A phenylalanine on one of the target's helices sat at the center of this site, with the binder's side chains gathered around its ring. The target was a toprim domain-containing protein from Enterobacterales, possibly just one domain of it, and the binder was a nanobody.

Here is the target: LIPLKDTSAHRYLMSRGINVLPSQHVRYSNTQQNGFTSLWSIATDDRGAGCYLHRTFLEGEKKANFEGNKRLTKLQEDNYLDFAGSIAIRMTPVASTLGIAEGIETALSCQQVYGCNTWSTLNANFMRRFRAPKGVKHLIIFADTDSNGTGLAAAFECGNRNILSNNDVEKVSVRWIDGTGDFNDMLVNGAKVFQQELWRKQVA

And here is the starting nanobody: EVQLVESGGGLVQTGDSLRLSCAASGSIRFQPDRAWFRQAPGKQRELVARVKNDTKTQYADFAKVRFTISRDTAKQTVYLQMSSLRPEDTAVYYCAVNVTEGFYWGQGTQVTVSS

The two are predicted to dock like this:
């Protein structure tokens, strides 16, 4: 596995409008499997254990054109995963302002647009269960918008749980775009962005 | 939030028995799944035993004969009775709970089995 810079994976991200690169947990595999290379990402739990390997299969500088061109592989036995919490691709160091988004491309788009370290939770279920690590004072949740509201529901559940939990979070911002889509769509095509803030109550 | 505290670990000899305890602080409204895992140096954390929200239990192959998990719901405590201990059982033992509001692990208790 090698870093992304100057690889086909880097150019794939650039074709999506993304000019920033993850600093950790994301690598390129130039070993071909049935003519495809791949982008590899490790999702860890909040104790640092590798839990899932996410792969995006590439054909040259494009996402490969086949069903299952994204694959999630377990790195732990099922019993461990049933108790693993707060799963995310932690592709940057922790910072006092930390963003999360479902997709890897969406997270990188948010990092580019807003200048904040942003992690990927892979899906709505992992977002719902995400726990902000020590040191995060402002958690920004970049929600996918879809017709059934799953992305927004997960984002607000995540926000509410983090603002009520025993952690350092003082404020949560839940952000989403107008219409159906994600923040990579916003980066590429533009979109109006909505936000709701949640605040930790101060103890008198 | 739920806090878990393991106890009962220590240094023992091959063939000895130990009973580990895991007490949960706070009110647990339902009977969530409770589990024991262990982690030896340089290895991944692995299941030892699990008791599900009903009465069903699950054991790793190495534990099926020698270890017994049990639950005292009144005390919000799970136990791991370990018998016929072997040096390969040396590890930090962790308890875990999966509740609706989250997943919680204890800090672990060391079990060391000497030859």
């Amino acid at each position: 596995l090698i870093p992304l810079k100057d690889t086909s994976a880097h150019r794939y991200l650039m074709s999506r409008g993304i000019n920033v690169l993850p600093s950790q947990h994301v690598r390129y595999s130039n070993t071909q499997q049935n003519g495809f290379t791949s982008l590899w990402s490790i999702a860890t739990d909040d104790r640092g254990a590798g839990c899932y390997l996410h792969r995006t299969f590439l054909e040259g500088e494009k996402k490969a054109n086949f069903e299952g061109n994204k694959r999630l592989t377990k790195l732990q036995e099922d019993n461990y995963l049933d108790f693993a919490g707060s799963i995310a691709i932690r592709m940057t160091p922790v910072a006092s302002t930390l963003g999360i988004a479902e997709g890897i491309e969406t997270a990188l788009s948010c990092q580019q647009v807003y200048g904040c370290n942003t992690w990927s939770t892979l899906n709505a279920n992992f977002m719902r269960r995400f726990r902000a690590p020590k040191g995060v004072k402002h958690l920004i949740i970049f929600a996918d918008t879809d017709s059934n509201g799953t992305g927004l529901a997960a984002a607000f559940e995540c926000g509410n749980r983090n603002i009520l939990s025993n952690n350092d979070v003082e404020k949560v911002s839940v952000r989403w775009i107008d219409g159906t889509g994600d923040f990579n769509d916003m980066l590429v095509n533009g979109a109006k962005v909505f936000q709701q803030e949640l605040w930790r109550k101060q103890v008198a | 939030e739920v806090q878990l505290v393991e106890s009962g670990g220590g240094l023992v000899q091959t063939g000895d028995s130990l009973r580990l305890s895991c007490a949960a602080s706070g009110s647990i409204r339902f009977q969530p799944d409770r589990a024991w895992f262990r982690q030896a140096p340089g290895k991944q954390r692995e299941l030892v035993a699990r008791v599900k929200n009903d009465t069903k239990t699950q054991y790793a192959d190495f534990a099926k004969v020698r270890f017994t998990i049990s639950r005292d719901t009144a005390k919000q405590t799970v136990y791991l009775q370990m018998s016929s201990l072997r040096p390969e059982d040396t590890a930090v033992y962790y308890c875990a709970v999966n509740v609706t509001e989250g997943f919680y692990w204890g800090q672990g208790t060391q079990v060391t089995v000497s030859s």

Every structure and binding effect I'll describe came from computation, and none was measured. I'll number residues sequentially along each chain, without an antibody numbering scheme.

That phenylalanine was the target's F83, and the binder met it with A35, F37, R50, A96, N98, F103 and W105. Close by, the binder's R50 formed a salt bridge with the target's D82, while CDR3 reached toward the target's R131 and R161. Each mutant was built on the best design so far, which I'll call the parent, and all substitutions were in the binder.

We begin in CDR3 with Y104L, where the tyrosine only grazed the target's R131. This substitution rendered the binder less sticky in the prediction. The mutant had no reliable placement on the target, and so faint a contact hardly explains that. Perhaps the ring helped support the loop.

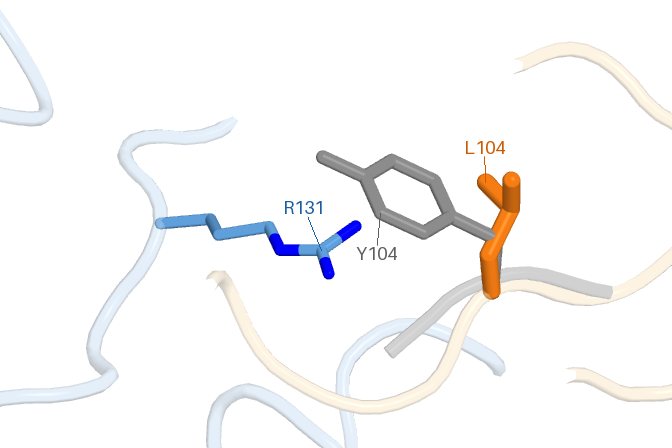
Y104L is overlaid on the parent's pose near R131, with the old side chain gray, the new one orange and target residues blue. Each close-up shows one of several predicted models, with close polar atoms joined by dashes; a bond that most other predictions lack is treated as absent in the text.

E101G removed a CDR3 side chain at a position whose backbone hydrogen-bonded to the target's R161. With it in place, predicted binding rose, and this mutant became the parent. Glycine kept the same hydrogen bond, which needed no side chain. Its flexibility may have suited the loop as it then stood, though the contacts don't show why.

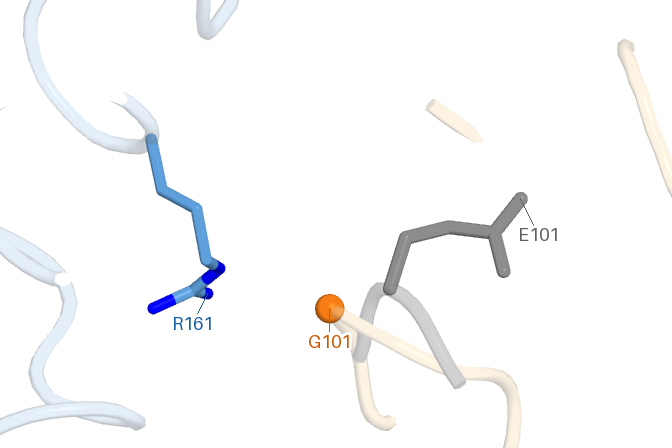
E101G is shown beside the target's R161.

Next door, G102S replaced a glycine that brushed the target's R131 and R161. The computed effect on binding was detrimental. Serine brushed the same arginines, but the bond from the binder's G101 to R161 disappeared. Glycine can adopt backbone angles that other residues resist, so a side chain here may have reshaped the turn.

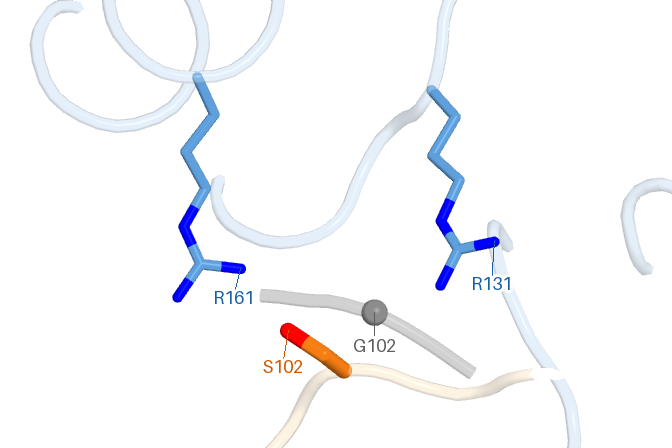
G102S is shown with the target's R131 and R161.

Over in CDR1, D33L changed an aspartate that lay at the very edge of the target's F83. This binder was expected to bind far less avidly than the parent, and no convincing complex emerged. Leucine beside an aromatic ring sounds reasonable, but the aspartate may have been shaping its own loop. Its slight target contact offered no explanation.

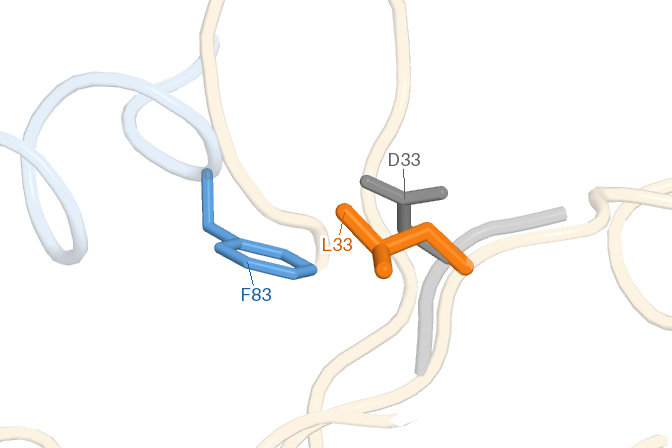
D33L is laid onto the parent's pose near the target's F83.

Back in CDR3, N98S shortened an asparagine that hydrogen-bonded to the backbone of the target's D82 and rested against F83. Here was the deal with this mutant: it was predicted to bind much worse. Its position on the target became uncertain. Serine can form hydrogen bonds too, but it probably lacked the reach to cover this part of the helix.

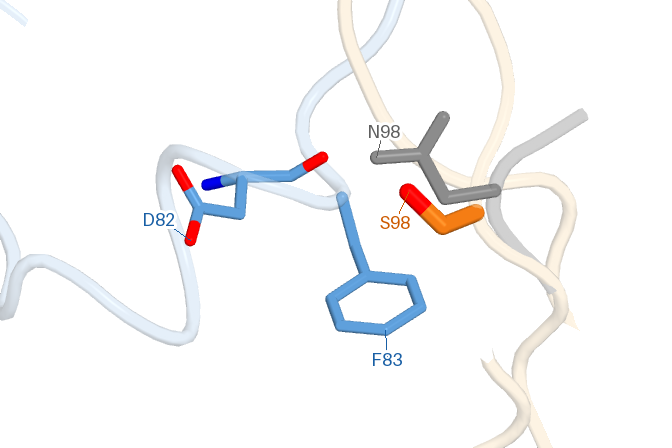
N98S is overlaid on the parent's pose at the target's D82 and F83.

G102K put a long, positive side chain on the glycine that skimmed the target's R131 and R161. It made the modelled binder far less sticky, with no dependable pose. Repulsion from the arginines may have contributed, but neutral serine had also hurt, so losing glycine was the likelier common problem.

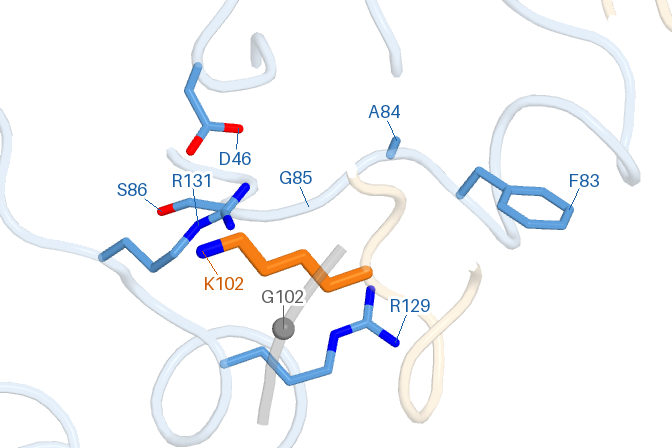
G102K is laid onto the parent's pose near target residues including F83, R129 and R131.

N98A cut the asparagine lying against the target's D82 and F83 down to a methyl group. With alanine there, predicted binding fell steeply, and the complex could not be placed with confidence. As with serine, I'd infer that a short side chain left too much of the helix uncovered.

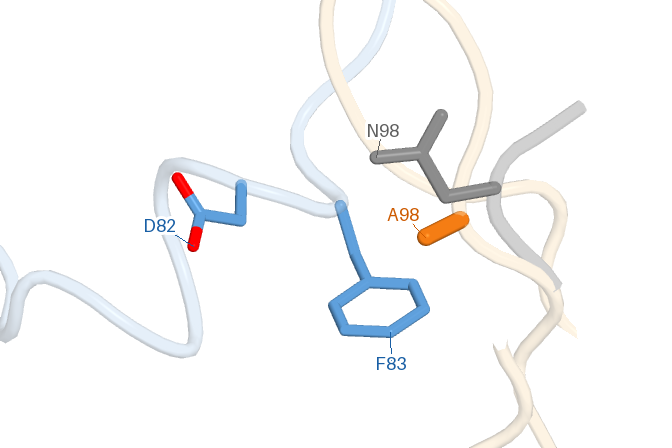
N98A is overlaid on the parent's pose beside the target's D82 and F83.

N98R/T100S changed that same asparagine at the target's D82 and F83, along with a CDR3 threonine that had no steady target contact. The pair's computed effect was strongly detrimental. There was no trustworthy pose to inspect, and with both substitutions arriving together, I can't assign the loss to either.

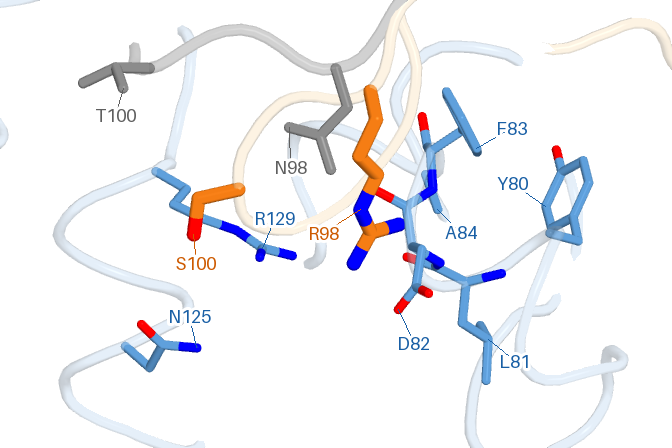
N98R/T100S is laid onto the parent's pose near target residues including Y80, D82, F83 and R129.

A96V/F103L altered both ends of CDR3. The alanine sat against the target's F83, while the phenylalanine lay across D82, F83, G85 and R129 and hydrogen-bonded to R131 through its backbone. The mutant was expected to bind far less avidly than the parent, and its docking was uncertain. Valine might have crowded F83, or leucine might have fitted poorly, but the pair couldn't separate those possibilities.

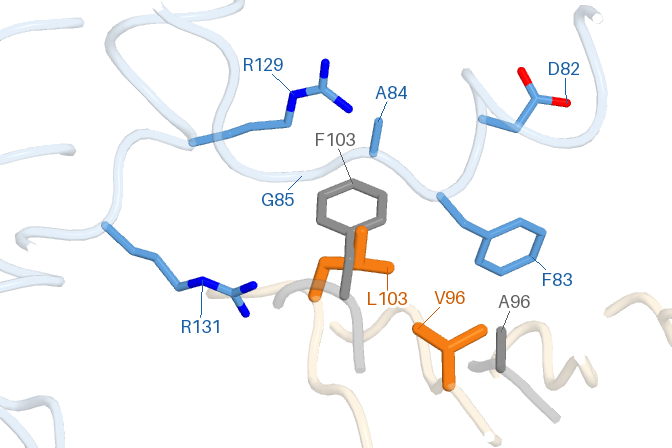
A96V/F103L is shown with target residues including D82, F83, G85 and R131.

G102M/F103Y replaced the glycine near the target's R131 and R161 and added a hydroxyl to the ring lying over F83 and G85. This one was predicted to bind much worse, again without a credible pose. Losing G102 could have been enough, given serine and lysine, so we learned little about tyrosine itself.

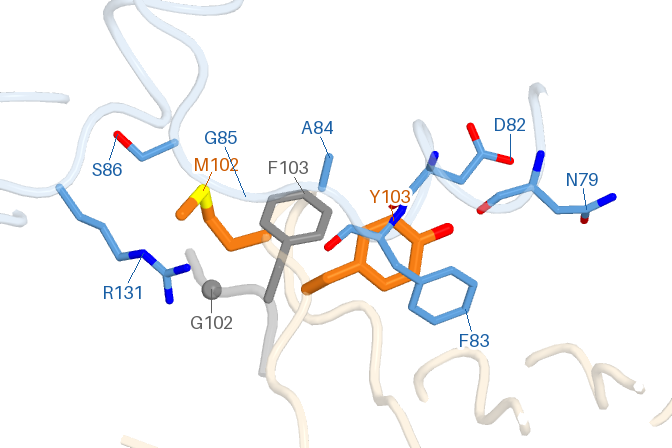
G102M/F103Y is overlaid on the parent's pose near target residues including D82, F83, G85 and R131.

R50H/Y104K brought in CDR2. Besides its salt bridge to the target's D82, the arginine hydrogen-bonded to N79 and leaned on F83, while the tyrosine just reached R131. Together the substitutions left the binder far less sticky in the model, with no settled placement. Histidine is shorter and mostly uncharged, so it probably couldn't keep the salt bridge. But replacing Y104 had already hurt on its own, and either change could have been responsible.

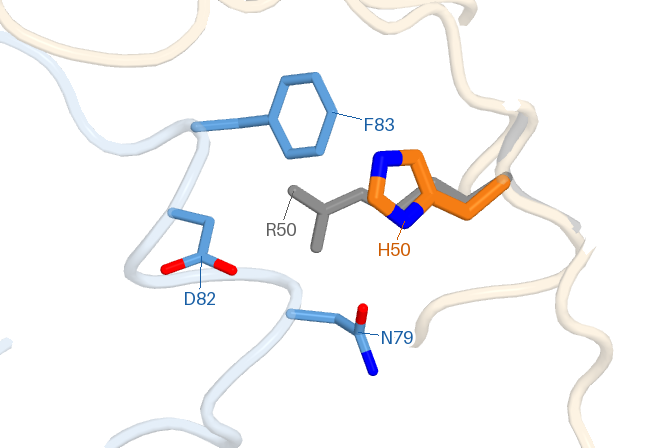
R50H is laid onto the parent's pose beside the target's N79, D82 and F83.

G101A added a methyl group to the glycine whose backbone bonded to the target's R161. With it in place, predicted binding fell. The hydrogen bond survived, so the contacts didn't account for the drop. A preference for flexibility in this version of the loop remained plausible.

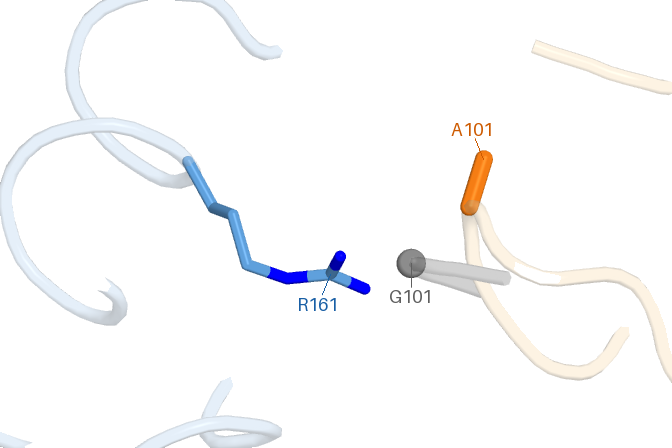
G101A is shown next to the target's R161.

R34Y/F103P paired a CDR1 arginine at the fringe of the target's F83 with the phenylalanine that spanned D82, F83, G85 and R129 and bonded to R131. The computed effect was favorable, and this became the parent, carrying G101 along. Y34 still only grazed F83. P103 nestled against F83, A84 and G85 and kept the backbone bond to R131, while G101 lost its bond to R161. Proline may have stiffened the loop in a useful shape, although removing R34's charge near an arginine-rich surface could also have helped.

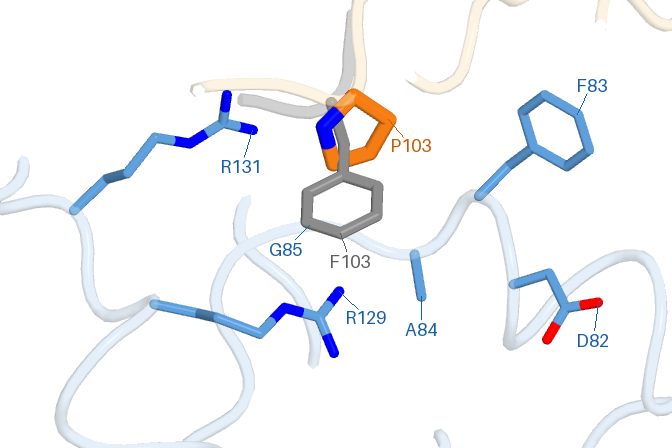
F103P is shown with the target's D82, F83, A84, G85, R129 and R131.

Y34T/G101D changed the tyrosine skirting the target's F83 and the glycine that now only brushed R131 and R161. This binder was expected to bind more avidly than the parent, and both substitutions were kept. T34 remained marginal at F83, and D101 made only faint contact with R131. An acid might suit those nearby arginines, but no salt bridge appeared, and glutamate had done worse than glycine in the earlier loop. The contacts left the gain unexplained, and neither substitution was tested alone.

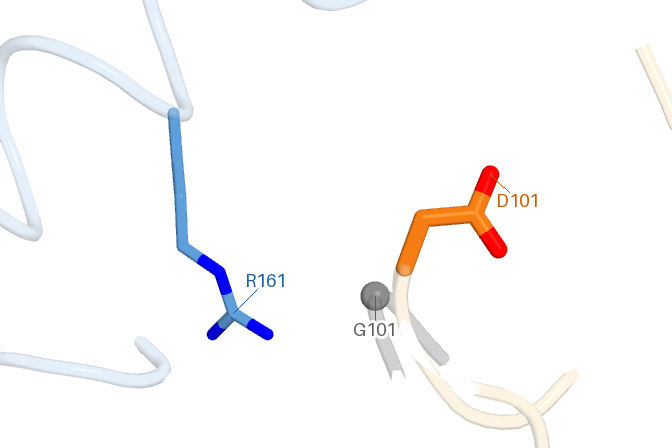
G101D is shown near the target's R161.

N98R, by itself on this parent, replaced the asparagine that bonded to the backbone of the target's D82 and touched F83. It was predicted to bind about the same, so the parent stayed. Arginine lost the hydrogen bond but lay against both D82 and F83, suggesting that its length supplied coverage that serine and alanine could not. The earlier N98R/T100S result may have reflected T100S or the different parent.

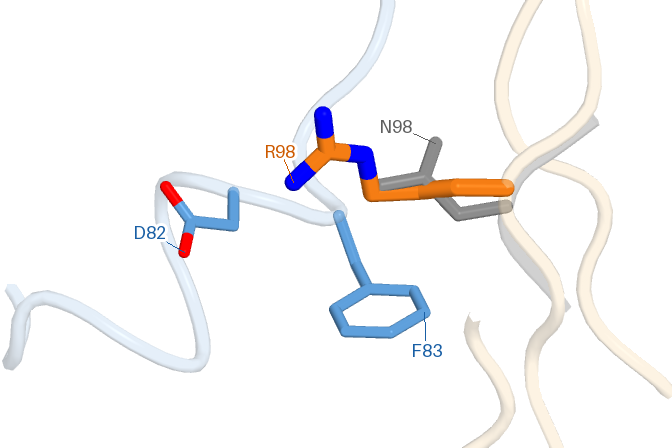
N98R is shown against the target's D82 and F83.

The best design overall therefore carried R34T/E101D/F103P. It had a confidently modelled interface and was predicted to bind far better than the starting nanobody.

Here is its sequence: EVQLVESGGGLVQTGDSLRLSCAASGSIRFQPDTAWFRQAPGKQRELVARVKNDTKTQYADFAKVRFTISRDTAKQTVYLQMSSLRPEDTAVYYCAVNVTDGPYWGQGTQVTVSS

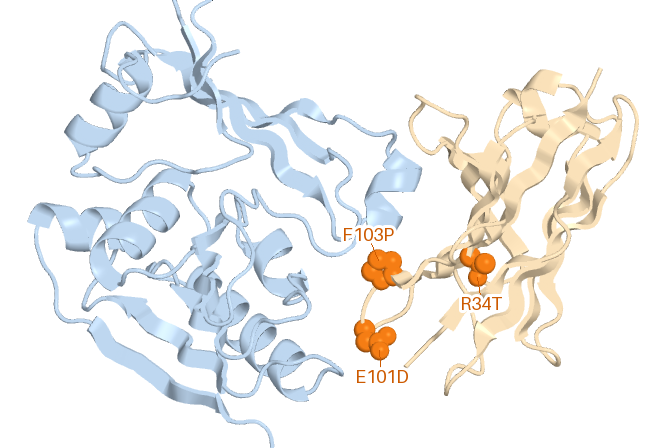
The final complex shows the target in pale blue and the binder in pale orange, with side chains that differ from the start as orange spheres.

So what did this target want? The predictions favored enclosing its F83 and Y80 with aromatic framework residues, the binder's F37 and W105, with small A35 and A96 beside F83. The binder's long, positive R50 paired with the target's D82 and N79, and the backbone of its L47 bonded to the target's E77. Most of these were retained without being tested individually. Binder position 98 seemed to need enough reach to cover D82 and F83, as asparagine or, in the final setting, arginine provided.

Around that core, the predictions favored glycine at binder position 102, and proline at 103 with its backbone bond to the target's R131. T34 and D101 belonged to the best combination, while the bond to the target's R161 proved dispensable. The changes to avoid were shrinking N98, giving G102 a side chain, and putting leucine in place of D33 or Y104. Those last three positions hardly reached the target, yet each mattered to predicted binding, probably by keeping the loops in shape.